The starting design is a 63-residue minibinder that rests two helices against a site made mostly of loops on TsaE, a tRNA threonylcarbamoyladenosine biosynthesis protein from Betaproteobacteria. All structures and outcomes described here are computed, and none has been measured in the laboratory.

Target sequence: MIESIQTADDNGARLQAHLPDEAATVALGGALAGVLAPGLQIWLQGNLGTGKTTLTRGLLRALGHEGKVKSPTYTLIEPYVVSSLNLYHFDFYRFTSPDEYLDAGLDEYFAGEGVCIVEWPDKASPHLPSPDVEIVLQAGESGRDVAISANTEAGRTCVIGLVKALRGADPAPGTT

Starting binder sequence: QPLSEEARELLRDLVAEMYRQNAGKPLAQIAEDFADYFYENYGEPLSPEDTAMREALLRELAQ

The two are predicted to dock like this:
């Protein structure tokens, strides 16, 4: 169960929470799936093993994907067609230069109507466009801590919807 | 199934990065964290051969 949900007073454009286990990370991905829009760009920040791919798996499963979900660490990109969305899962870990983003011809994915979920986005800086939503996963004392922020109006709509979805699932109705 | 040579090179880099991110922790903890990360990201456990490579690499890095 997702714990300790906190929001900023600026219309819920920022969210912080605690993820006590893998199931909580999957559930967060599932909630995020319900608030996607075409063209949304999402950065997943965090060190190795903080749950970026688990969150993506939870999201894709909630959209109806039944196969394996692996990080495309070697292949750079894995496309999905789920719930009438084109979704592209990127992993830039192995980039040795940001120019590899341009060399691989990736800019058209970020200019289109597909949803882009990007692991290791800093490896493609400065060529990678700024995201609508940034998700930071960090190891906590136990489990993981997550911080989610919006950088655009589409991102704000997404994060506000996510906060509502998470608080609607809380069995102890919150102070909203 | 054993990984291709290209995938083995990537695997060695990932093990080294996990070690750097967790310097100062017991090697057994780093190894367990890597096993969890690898399963989480790639959907299968390391082969016995790749597990042995990880253990050897962690010991080498710790020297």
């Amino acid at each position: 169960m997702i714990e300790s949900i906190q929001t900023a007073d600026d219309n819920g454009a920022r969210l912080q929470a605690h993820l006590p286990d893998e199931a909580a990370t999957v559930a967060l991905g599932g909630a995020l799936a319900g608030v996607l829009a075409p063209g949304l760009q999402i950065w997943l920040q965090g060190n190795l093993g903080t749950g970026k791919t688990t969150l993506t798996r939870g999201l894709l499963r909630a959209l109806g994907h039944e196969g394996k979900v692996k990080s495309p660490t070697y292949t750079l990109i894995e496309p999905y067609v789920v719930s009438s969305l084109n979704l592209y899962h990127f992993d830039f870990y192995r980039f040795t230069s940001p120019d590899e983003y341009l060399d691989a011809g990736l800019d058209e994915y970020f200019a289109g109507e597909g949803v882009c979920i990007v692991e290791w986005p800093d490896k493609a800086s400065p060529h990678l466009p700024s995201p609508d939503v940034e998700i930071v996963l960090q190891a906590g004392e136990s489990g993981r801590d997550v911080a989610i922020s919006a950088n655009t109006e589409a991102g704000r709509t997404c994060v506000i919807g996510l906060v509502k979805a998470l608080r609607g699932a809380d069995p102890a109705p919150g102070t909203t | 199934q054993p990984l291709s040579e290209e995938a083995r090179e990537l695997l060695r880099d990932l093990v080294a990065e996990m070690y750097r991110q967790n310097a100062g922790k017991p090697l057994a903890q780093i190894a367990e964290d890597f096993a969890d990360y690898f399963y989480e990201n790639y959907g299968e456990p390391l082969s016995p051969e790749d597990t042995a490579m990880r253990e050897a690499l962690l010991r080498e890095l710790a020297q």

Along the binder's first helix, E6 and L10 lie against target Y74, while L10, D13, L14 and E17 gather around target Y93, and E17, M18 and Q21 meet target L48. On the second helix, Y37 covers target L48 and G49, E40 hydrogen bonds to target T54 and R57, and N41 and Y42 engage target T53, S71 and T73. Each round mutates the best design so far, called the baseline, and is judged against it.

## Round 1: position 41

With N to D at position 41, predicted affinity falls sharply. Binder N41 hydrogen bonds to target T53 and pairs backbone to backbone with target S71. The variant cannot be placed reliably on the target, so its contacts offer no explanation for the loss.

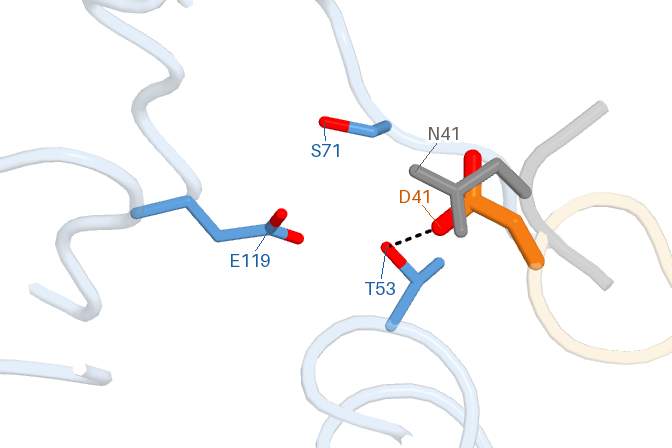
N to D at position 41, with the old side chain in gray, the new one in orange, and target T53, S71 and E119 in blue. Only one of the repeated predictions is pictured each time, with dashes for its possible hydrogen bonds; the description keeps to bonds found in a majority of the models.

## Round 2: position 17

Carrying E to M at position 17, the modelled complex appears far less stable than the baseline. The glutamate lies against target L48 and Y93, whereas the methionine variant has no dependable binding geometry. Despite those largely nonpolar neighbours, the position may need a polar group.

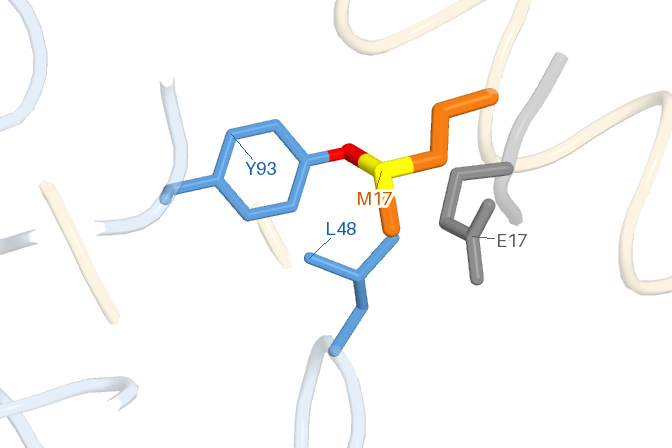
E to M at position 17, beside target L48 and Y93.

## Round 3: position 42

After Y to D at position 42, computed binding deteriorates severely. The tyrosine rests on target S71 and T73 and hydrogen bonds to T73. No trustworthy arrangement emerges with aspartate, which is plausibly too short and too costly to desolvate to cover this loop.

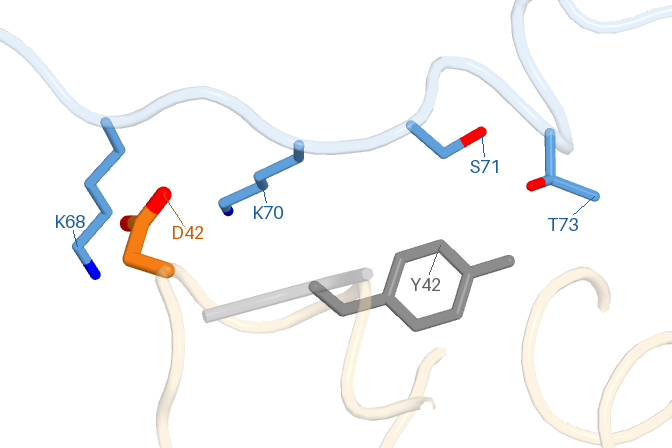
Y to D at position 42, overlaid on the earlier design's pose, with target K68, K70, S71 and T73.

## Round 4: positions 10 and 44

For L to P at position 10 with E to S at position 44, the predicted verdict is strongly detrimental. Binder L10 nestles among target T73, Y74 and Y93, while binder E44 sits in a loop without lasting target contact. The variant's placement is uncertain. Proline may disrupt the first helix, but the two effects cannot be separated.

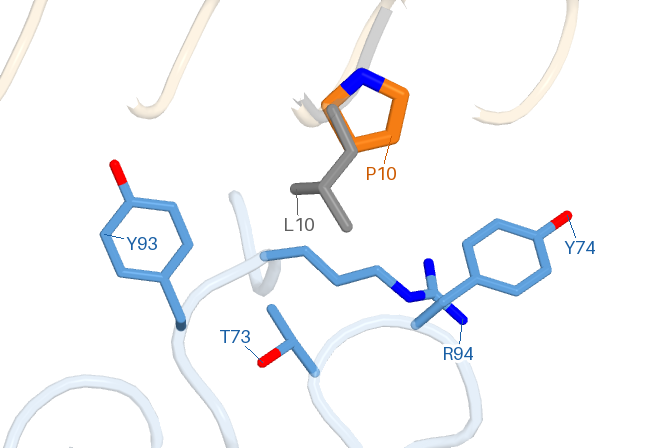
L to P at position 10, overlaid on the earlier design's pose, with target T73, Y74, Y93 and R94.

## Round 5: position 37

The variant with Y to K at position 37 is expected to bind much worse. The tyrosine offers a broad surface to target L48 and G49, which a flexible, charged lysine probably cannot supply. The variant yields no convincing complex, and the starting design remains the baseline.

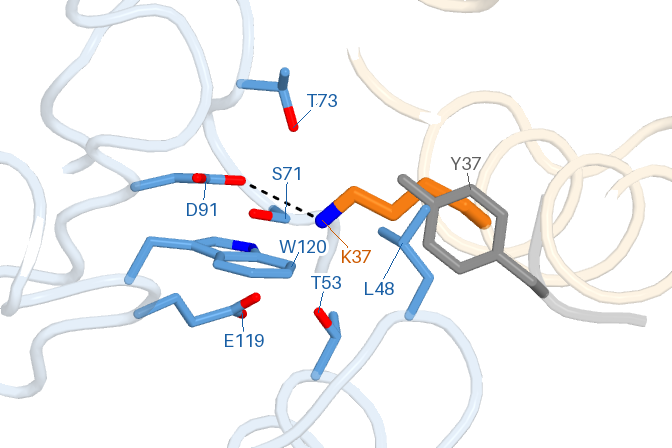
Y to K at position 37, with target L48, T53, S71, T73, D91, E119 and W120.

## Round 6: position 3

With L to P at position 3, predicted affinity improves. Neither residue keeps a contact with the target from this binder loop, so direct interactions do not explain the gain. Proline might stiffen the segment leading into the first helix. The mutation is carried forward.

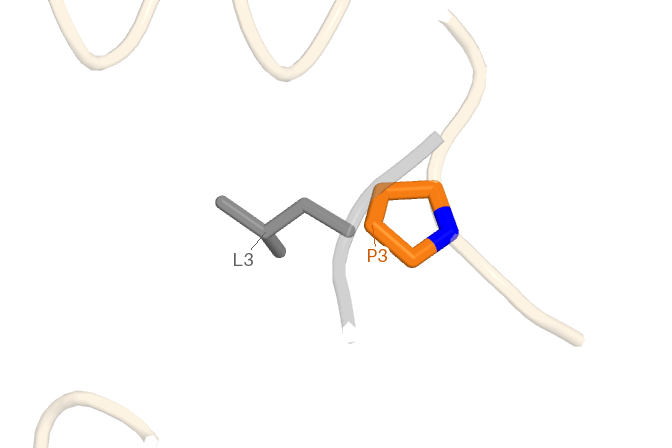
L to P at position 3, with the old binder overlaid on the new pose and no target residue near enough to draw.

## Round 7: position 13

Carrying D to E at position 13, the modelled complex appears far less stable. In the baseline, the aspartate both touches target Y93 and hydrogen bonds to it, while glutamate keeps only the packing. Since the charge is unchanged, the extra methylene probably misplaces the carboxylate.

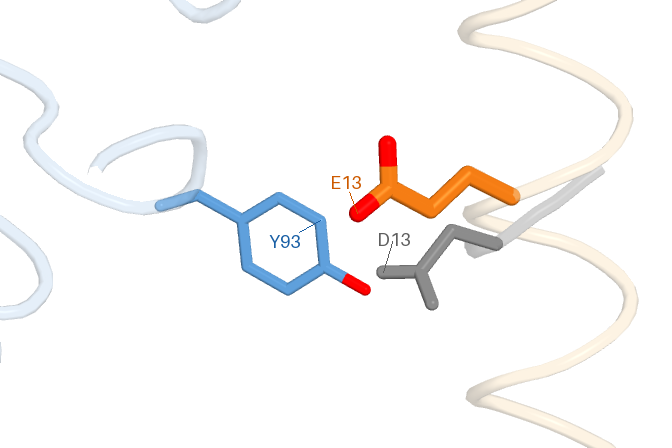
D to E at position 13, beside target Y93.

## Round 8: position 13

After D to M at position 13, computed binding deteriorates. Methionine loses the hydrogen bond to target Y93 and only grazes that residue. Both replacements suggest that a short polar side chain suits this baseline, although the contacts do not explain why glutamate costs more. Binder D13 stays.

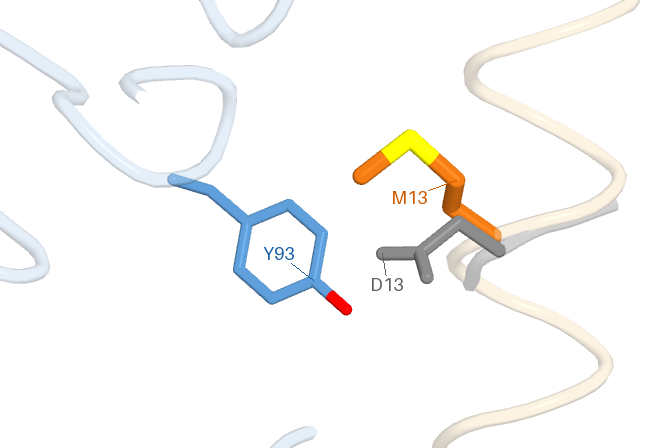
D to M at position 13, beside target Y93.

## Round 9: positions 10 and 21

The combination of L to Y at position 10 and Q to S at position 21 is predicted to be highly detrimental. No reliable complex is obtained. Tyrosine may crowd the leucine's place among target T73, Y74 and Y93. Serine may fall short of target N47 and L48, where glutamine packs and hydrogen bonds to the L48 backbone. Either mutation, or both, could be responsible.

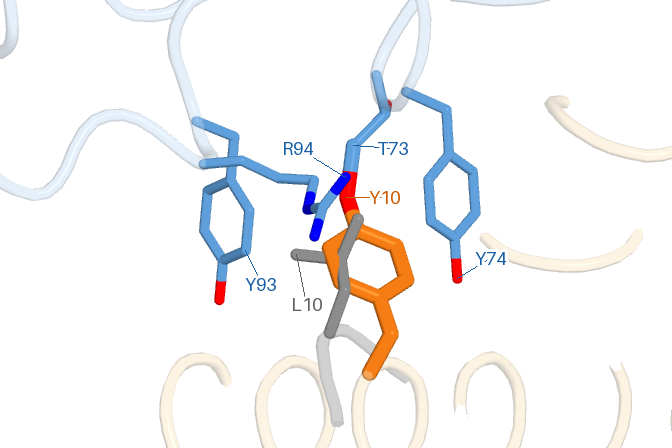
L to Y at position 10, with target T73, Y74, Y93 and R94.

## Round 10: position 41

The variant with N to D at position 41, now made alongside binder P3, is expected to bind better. Aspartate preserves the asparagine's hydrogen bond to target T53 and its backbone pairing with target S71, while bringing a negative charge near target E119. These contacts do not account for the gain.

The same mutation fares far worse in round 1, where the only difference is leucine at binder position 3, so its predicted effect depends on the rest of the sequence. D41 joins the baseline.

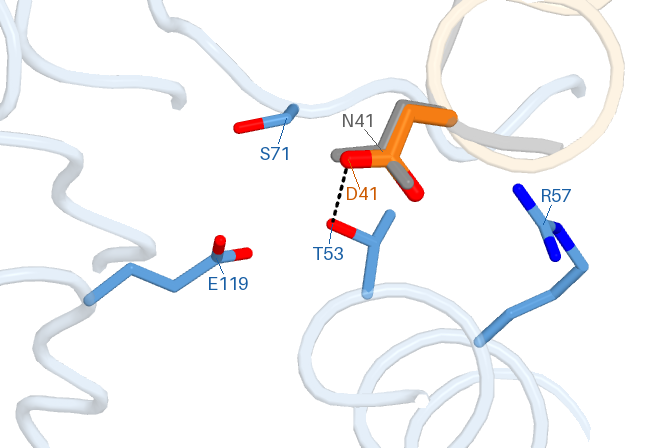
N to D at position 41, with target T53, R57, S71 and E119.

## Round 11: position 41

With D to T at position 41, predicted affinity is about the same. Threonine retains the backbone pairing with target S71 but gives up the hydrogen bond to target T53. It also removes the charge near target E119, which may offset that loss. The baseline keeps D41.

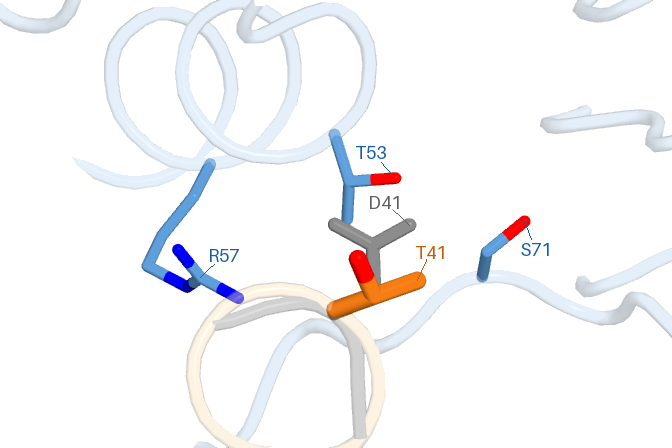
D to T at position 41, with target T53, R57 and S71.

## Round 12: position 40

Carrying E to D at position 40, the modelled complex appears much less stable. In the baseline, binder E40 lies near the similarly charged target E22 and hydrogen bonds through its backbone to target R57. The variant has no well-defined placement, leaving the cause unclear, though aspartate's shorter reach and lower helix propensity are possibilities.

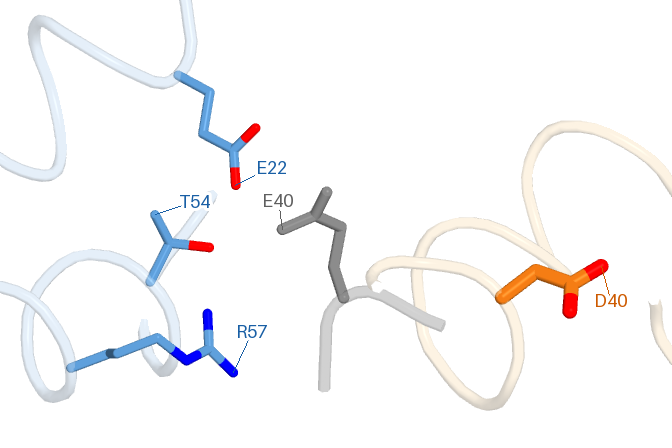
E to D at position 40, overlaid on the earlier design's pose, with target E22, T54 and R57.

## Round 13: position 41

After D to E at position 41, computed binding weakens. Glutamate keeps the hydrogen bonds to target T53 and S71 and adds packing against both, but its charge now approaches target D91 as well as E119. Elsewhere, binder D13 loses a backbone hydrogen bond to target Y93. Added repulsion may outweigh the closer fit.

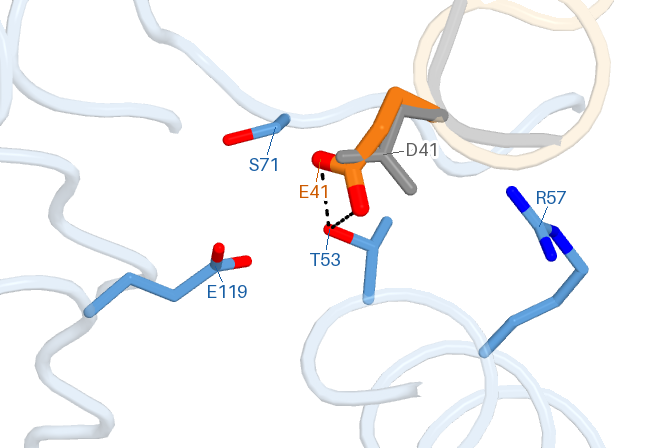
D to E at position 41, with target T53, R57, S71 and E119.

## Round 14: positions 17 and 32

For E to H at position 17 with E to K at position 32, the predicted verdict is beneficial. Histidine keeps the glutamate's packing against target L48 and Y93, reaches target W120, and hydrogen bonds to target N47 and Y93. Binder E40 also regains a hydrogen bond to target T54, while the backbone of binder D13 loses its bond to target Y93.

A polar aromatic ring seems well suited to this mixed surface. Position 32 makes no persistent target contact before or after, which makes histidine the likelier contributor, but neither mutation is tested alone. Both are carried forward.

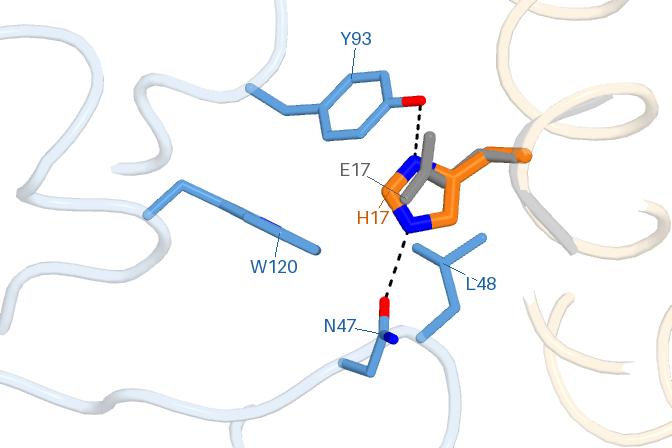
E to H at position 17, with target N47, L48, Y93 and W120.

## Round 15: positions 6 and 14

The variant with E to P at position 6 and L to F at position 14 is expected to bind far worse. Binder E6 touches and hydrogen bonds to target Y74, and binder L14 fits against target L48 and Y93. The variant cannot be positioned with confidence. Proline lacks the polar side chain and phenylalanine may be too bulky, but their separate costs are unknown.

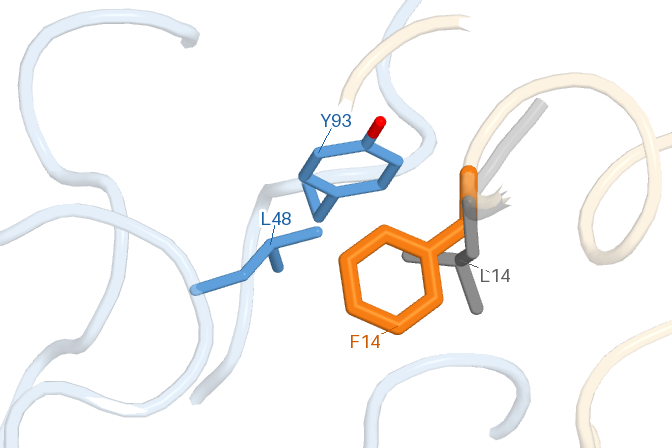
L to F at position 14, overlaid on the earlier design's pose, with target L48 and Y93.

## Round 16: position 42

With Y to M at position 42, predicted affinity worsens. The tyrosine's packing against target S71 and T73 and its hydrogen bond to T73 give way to glancing contact with target K70, S71 and T73. Together with round 3, this suggests that the loop favors a ring bearing a hydroxyl.

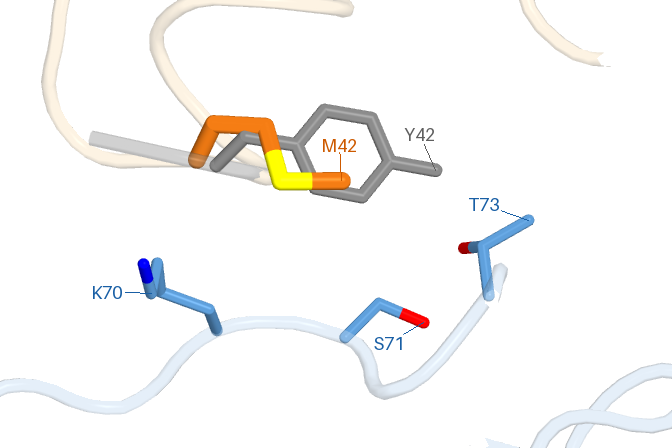
Y to M at position 42, with target K70, S71 and T73.

## Round 17: position 10

Carrying L to I at position 10, the modelled complex appears about as stable as the baseline. Isoleucine still meets target Y74 and R94 but leaves T73 and Y93. Neighbouring residues may compensate: binder E6 trades its contacts with target Y74 for a salt bridge to target R94, binder A7 settles against Y74, and the backbone of binder D13 hydrogen bonds to Y93. The baseline keeps leucine.

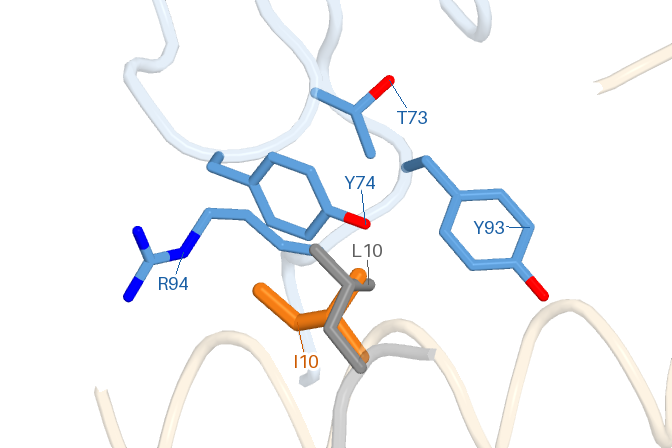
L to I at position 10, with target T73, Y74, Y93 and R94.

## Round 18: position 21

After Q to F at position 21, computed binding deteriorates greatly. Phenylalanine still touches target N47 but loses both the packing against target L48 and the hydrogen bond to its backbone. Although binder D13 gains a hydrogen bond to target Y93, the anchoring supplied by glutamine appears to matter more.

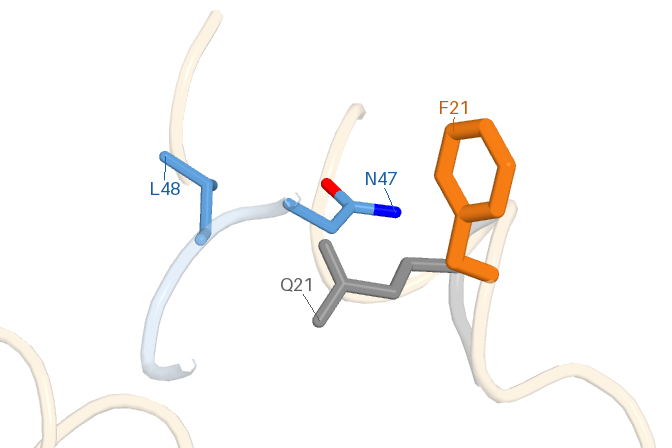
Q to F at position 21, beside target N47 and L48.

## The resulting design and the target's preferences

The best design is that of round 14, which is predicted to bind far better than the start and has a confidently modelled interface. It carries L to P at position 3, E to H at position 17, E to K at position 32 and N to D at position 41.

Final binder sequence: QPPSEEARELLRDLVAHMYRQNAGKPLAQIAKDFADYFYEDYGEPLSPEDTAMREALLRELAQ

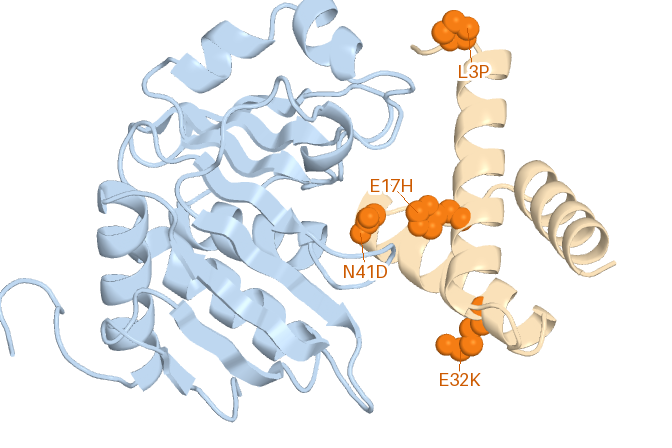
The whole final complex, with the target in pale blue, the binder in pale orange, and side chains that differ from the start as orange spheres.

On the binder's first helix, the predictions favor aliphatic side chains of moderate size beside polar groups that can both pack and hydrogen bond. Leucine or isoleucine suits position 10, next to target Y74 and R94. Histidine at 17, tested only alongside K32, fits among target N47, L48, Y93 and W120, and glutamine at 21 reaches the backbone of target L48. Binder P2, E6, L14 and M18 complete this side of the interface, though none is varied alone. Aspartate is preferred at 13 where tested, despite having no steady contact in the final complex.

On the second helix, the predictions favor tyrosine at 37 over target L48 and G49, glutamate at 40 beside target T54 and R57, and tyrosine at 42 against target S71 and T73. Position 41 pairs with the backbone of target S71 and takes a short polar side chain, aspartate or threonine, with proline present at binder position 3.

The predictions disfavor exchanging either interface tyrosine for the nonaromatic residues tried, placing nonpolar side chains at 13, 17 or 21, and extending negative charge toward target D91 and E119. Proline within the first helix and larger rings at 10 or 14 are also suspect, although they appear only in paired mutations. Even swaps between aspartate and glutamate lower predicted binding at 13, 40 and 41, so this site appears sensitive to a side chain's length even when its charge is preserved.